# Recognition of a bacterial PPC domain by a nanobody

Target, a bacterial PPC domain-containing protein: MKFVRQENEIIMRIERGEKVVESIKELCITEKIEGGFFYGLGAVDWVEVAHYNVPNKKYRSQEFEQAFEVTNLTGSIGVFASEVVVHAHITLSDTEMNAFGGHVVEAIVSGTMEILLTPLSRLQKISDDSIGLKIFDL

Starting nanobody: QVQLQESGGGLVQPGGSLRLSCAASGSTRSINYMGWYRQVPGKERELVATISSGGDTDFADSARGRFTISRGNAKNTVYLQMNNLKPEDTAVYYCWSRGNDPFFPGTWGQGTQVTVSS

## The site

The site spanned a helix and neighbouring strands of the target. The nanobody's first binding loop, CDR1, lay against Trp46 and Ile108, among Glu48, Glu63 and Glu65. CDR2 met the helix at Glu22, while CDR3 ran from the helix to a strand surface bearing Tyr59, Val85 and Val105.

All structures were predicted, and every binding outcome was computed from them rather than measured. Each variant was compared with the baseline, the best design up to that point. Residues are numbered sequentially along each chain, without an antibody numbering scheme, and mutations always belong to the binder.

## The loops around the site

When glutamate was put in place of Arg29, predicted binding weakened sharply. The arginine had packed against the target's Trp46 and Ile108, formed a salt bridge with Glu65 and made a backbone hydrogen bond to Lys19. The variant could not be placed reliably, but a negative charge was probably unwelcome in this acidic neighbourhood.

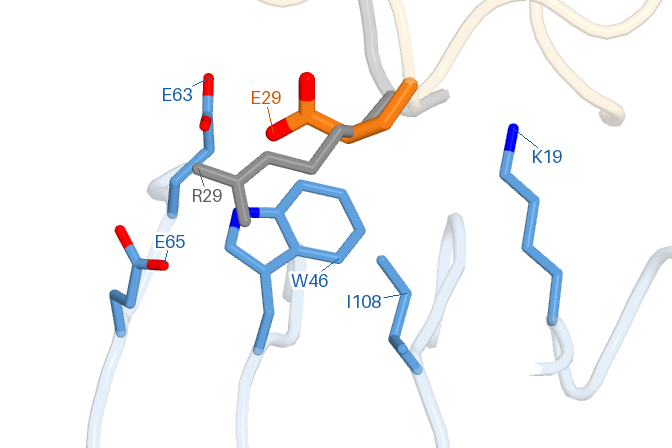
Glutamate in place of Arg29, laid onto the earlier pose near the target's Trp46, Glu63 and Glu65, with the old side chain gray, the new one orange and target residues blue. Each close-up shows one of several predicted models, with close polar atoms joined by dashes; the discussion ignores those that don't recur across predictions.

With tryptophan in place of Arg98 and alanine in place of Phe104, the modelled complex was likely far looser than the baseline. Arg98 had paired with the target's Glu83, despite the like charge of Lys25 nearby, and Phe104 had covered Ala50, Tyr59, Ser61 and Val105. No dependable pose emerged, and losing either the charge pair or the ring could have been responsible.

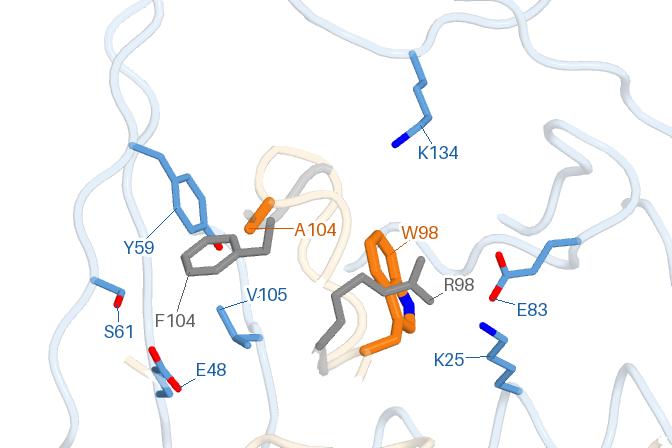
Tryptophan at 98 and alanine at 104, with the target's Lys25, Tyr59, Glu83 and Val105.

For tyrosine in place of Ser53, predicted affinity was compromised. The serine had hydrogen-bonded to the target's Glu22, whereas the tyrosine merely rested against it. A short polar side chain apparently suited this carboxylate better than a ring that carried its hydroxyl much farther out.

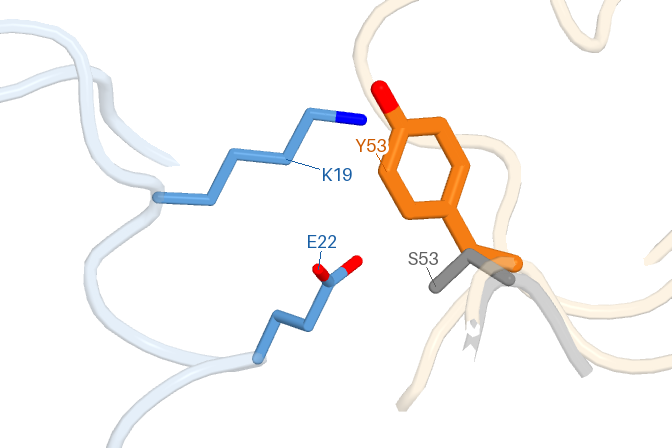
Tyrosine in place of Ser53, with the target's Lys19 and Glu22.

## CDR1 and CDR3 along the strands

In silico, the variant with phenylalanine in place of Arg29 and asparagine in place of Phe103 was on par with the baseline. Phe29 gave up the salt bridge but kept the backbone bond to the target's Lys19 and the packing on Trp46 and Ile108. Asn103 still lay against the target's Lys134 and added a hydrogen bond to its backbone. The salt bridge thus seemed dispensable, although one mutation could have offset the other.

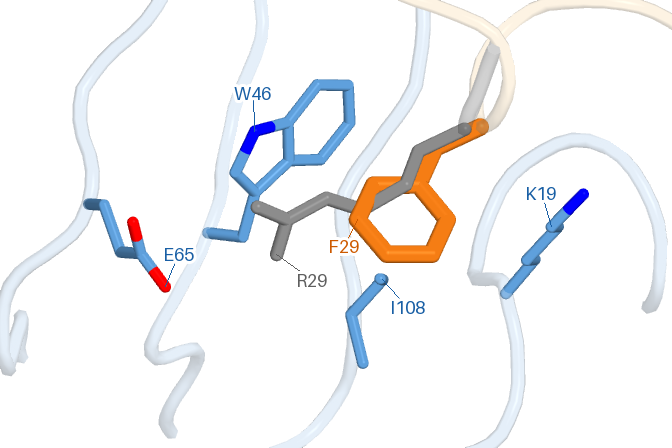
Phenylalanine in place of Arg29, with the target's Lys19, Trp46, Glu65 and Ile108.

Given asparagine in place of Ser27 and tyrosines in place of Asn100 and Asp101, the variant was expected to fall far short of the baseline. The original residues had hydrogen-bonded to the target's Glu63, Glu106 and His103, respectively, and Asn100 had also nestled against the helix. Two adjacent rings may have crowded CDR3, but without a trustworthy pose the cause stayed uncertain.

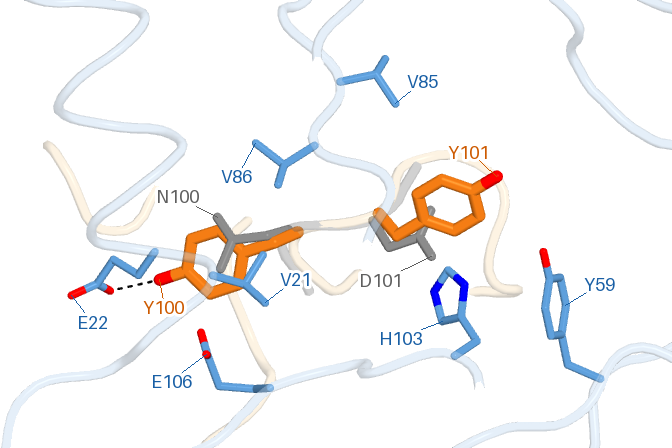
Tyrosines at 100 and 101, with the target's Val21, Glu22, His103 and Glu106.

When histidine replaced Arg29, isoleucine replaced Asn100 and leucine replaced Phe104, modelled binding weakened. His29 kept the arginine's contacts except the salt bridge. Ile100 still packed on the target's Val21, Glu22 and Lys25 but lost the hydrogen bonds to Lys25 and Glu106, while Leu104 reached only Tyr59 and Val105. A new bond from the binder's Asn32 to Glu22 apparently did not make up for these combined losses.

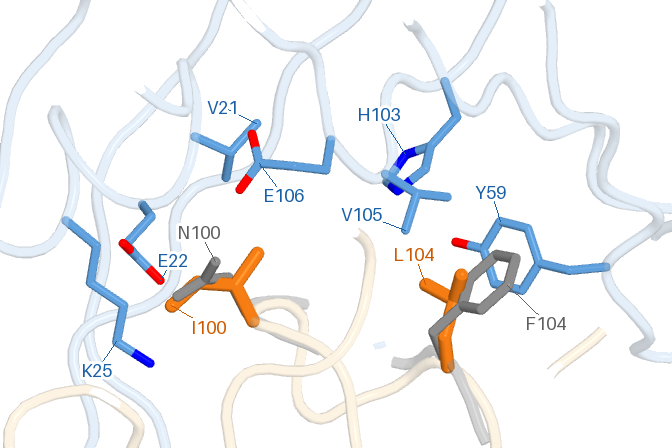
Isoleucine at 100 and leucine at 104, with the target's Val21, Lys25, Tyr59, Val105 and Glu106.

The predicted complex bearing phenylalanine in place of Arg29, alanine in place of Ser30 and leucine in place of Tyr33 was likely much looser than the baseline. Phe29 packed as it had earlier, but Ala30 could not hydrogen-bond to the target's Glu48, and Leu33 lost the bond to Lys25. The binder's Asn100 also let go of Val21 and Glu106, although its Asn32 and Pro105 gained contacts. Since Phe29 had been tolerated once, suspicion fell on the two missing hydroxyls.

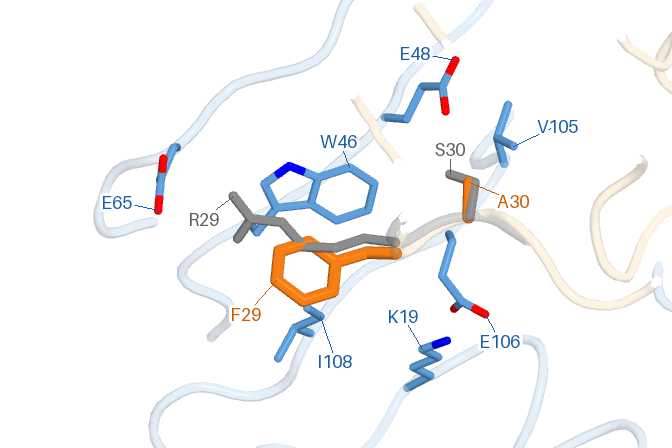
Phenylalanine at 29 and alanine at 30, with the target's Trp46, Glu48 and Ile108.

For asparagine in place of Ser30, tyrosine in place of Phe103 and histidine in place of Phe104, computed affinity was severely compromised. Asn30 preserved the bond to the target's Glu48. Tyr103 spread from Lys134 onto neighbours including Tyr59, Val85 and His87, and hydrogen-bonded to Lys125 and the Lys134 backbone. His104, however, retained only Tyr59, the binder's Arg29 left Ile108, and its Asn100 left Val21 and Glu106. Gains at one position seemed unable to repay losses across the site.

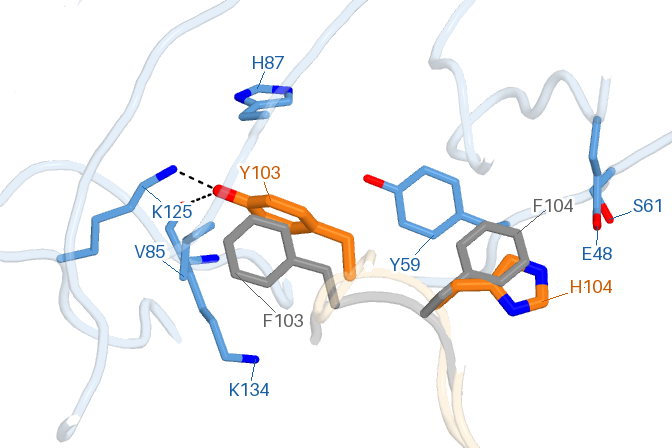
Tyrosine at 103 and histidine at 104, with the target's Tyr59, Val85, His87, Lys125 and Lys134.

In silico, asparagine in place of Asp101 left affinity level with the baseline. The hydrogen bond to the target's His103 gave way to glancing contact with Val85 and His103, and the binder's Asn100 stopped packing on Lys25. Neither the bond nor the aspartate's charge appeared to matter much.

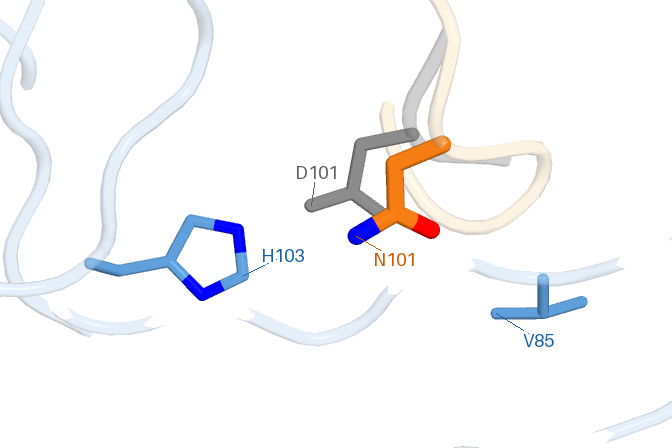
Asparagine in place of Asp101, with the target's Val85 and His103.

Given arginine in place of Ser27, tyrosine in place of Ser30 and alanine in place of Phe103, the variant was expected to bind far more weakly than the baseline. The serines had hydrogen-bonded to the target's Glu63 and Glu48, and the phenylalanine had leaned on Lys134. Added bulk in CDR1 or lost bulk in CDR3 was a plausible cause, but no convincing pose was found.

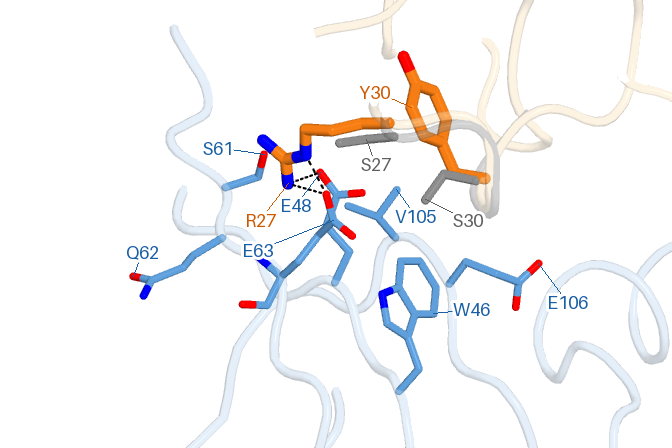
Arginine at 27 and tyrosine at 30, with the target's Trp46, Glu48 and Glu63.

## The helix and the adjoining strands

When glutamate was put in place of Asn100, predicted binding weakened. Glu100 kept the helix packing and the backbone bond to the target's Lys25, and even formed a salt bridge with that lysine. Yet it lost the bond to Glu106 and brought a like charge close to Glu22. These costs presumably outweighed the bridge and the contacts gained by the binder's Ser27, Asn32 and Pro105.

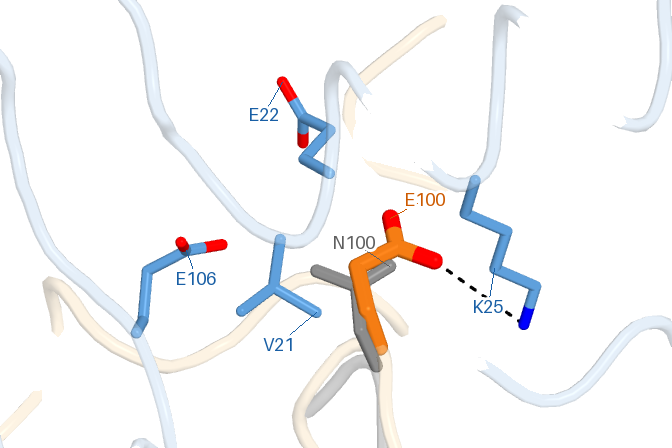
Glutamate in place of Asn100, with the target's Val21, Glu22, Lys25 and Glu106.

With arginine in place of Asp56 and asparagine in place of Asp101, the modelled complex was likely tighter than the baseline. Asp56 had made no lasting contact, whereas Arg56 formed a salt bridge with the target's Glu26 and packed on Ile29. Asn101 behaved as it had alone, when it made no difference, so the gain probably came from the arginine, whose long chain and charged tip suited this pair. Both mutations entered the baseline.

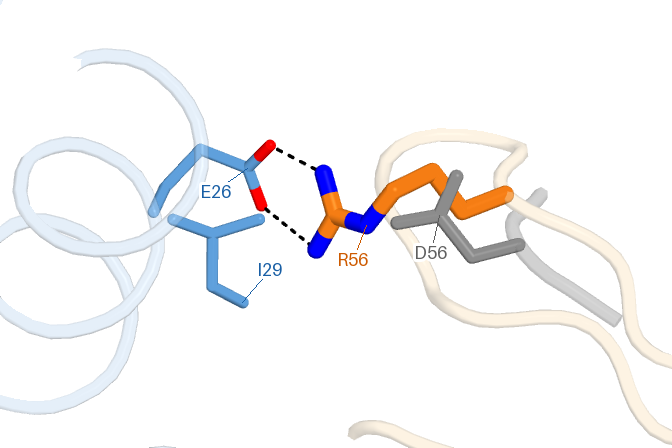
Arginine in place of Asp56, with the target's Glu26 and Ile29.

For alanine in place of Gly54, predicted affinity was improved. The glycine had not engaged the target consistently, but the alanine packed against Glu26. Its methyl group plausibly filled a small gap and may also have steadied the loop. This mutation was carried forward.

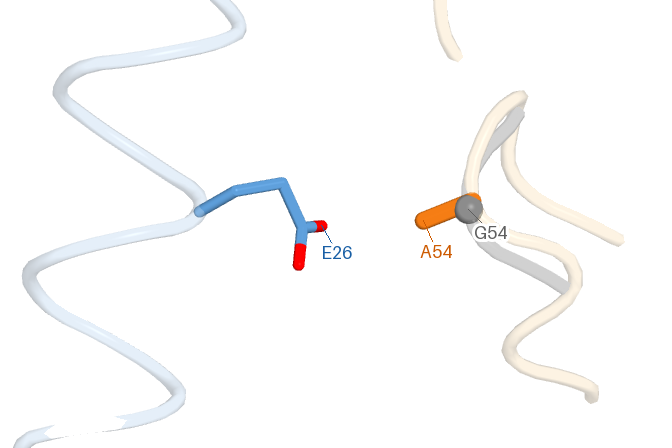
Alanine in place of Gly54, with the target's Glu26.

In silico, asparagines in place of Ser53 and Asp58, together with tryptophan in place of Phe103, raised affinity above the baseline. Asn53 kept the hydrogen bond to the target's Glu22 and added packing, while position 58 remained out of steady contact. Phe103 had by then been touching the target's Phe80, Val85 and Lys134. Trp103 left Phe80 but added Tyr59, Val86, His87, His103 and Lys125, and hydrogen-bonded to the Val86 backbone. The binder's Asn101 also bonded to that backbone, and its Pro102 shifted from Glu83 to Lys134. The broad indole was an attractive explanation, though it was never tested alone. All three mutations were retained.

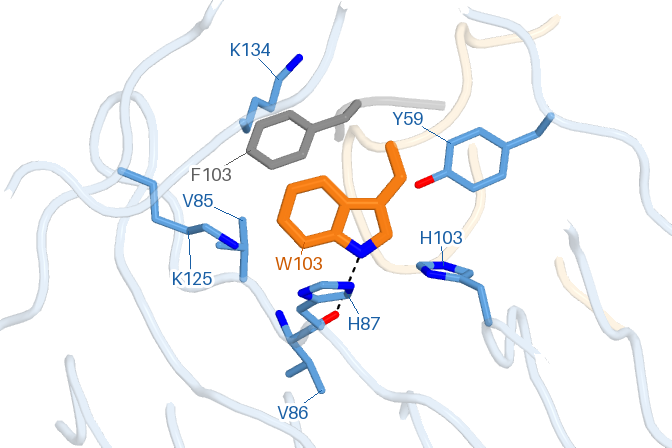
Tryptophan in place of Phe103, with the target's Tyr59, Val85, Val86, His87 and Lys134.

Given alanine in place of Ser52, glutamate in place of Arg56 and valine in place of Phe104, the variant was expected to fall well below the baseline. Position 52 stayed clear of the target. Glu56 lost the salt bridge to the target's Glu26 and only grazed Ile29, while Val104 kept Tyr59 but lost Val105. The binder's Asn100 and Asn101 also released Glu22 and Val86, respectively. Charge reversal and the smaller side chain could both have contributed.

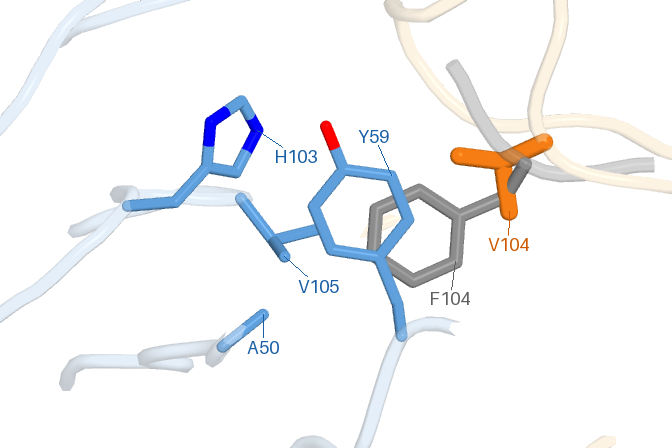
Valine in place of Phe104, with the target's Tyr59 and Val105.

## The complete interface

The best design carried Asn53, Ala54, Arg56, Asn58, Asn101 and Trp103. It had a confidently modelled interface and was predicted to bind far better than the starting nanobody.

Final nanobody: QVQLQESGGGLVQPGGSLRLSCAASGSTRSINYMGWYRQVPGKERELVATISNAGRTNFADSARGRFTISRGNAKNTVYLQMNNLKPEDTAVYYCWSRGNNPWFPGTWGQGTQVTVSS

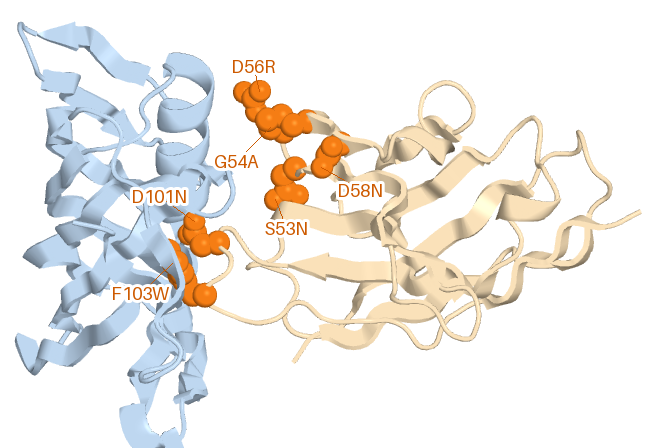
The final complex, with the target pale blue, the binder pale orange and side chains that differ from the start shown as orange spheres.

Along the target's helix, the predictions favored a short hydrogen-bonding residue at binder position 53 for Glu22, alanine at 54, and arginine at 56 for Glu26 and Ile29. At 100 they favored a neutral amide able to reach Glu106.

On the strands, the favored binder offered tryptophan at 103 to the surface around Val85 and phenylalanine at 104 to Tyr59 and Val105. Position 29 appeared to need packing against Trp46 and Ile108 more than a positive charge. Serines at 27 and 30 and arginine at 98 served the target's glutamates, though none was tested alone.

The predictions argued against glutamate at 29 or 100 and tyrosine at 53. Within combined mutations, they also cautioned against glutamate at 56, removing the hydroxyls at 30 and 33, and replacing Phe104 with anything smaller.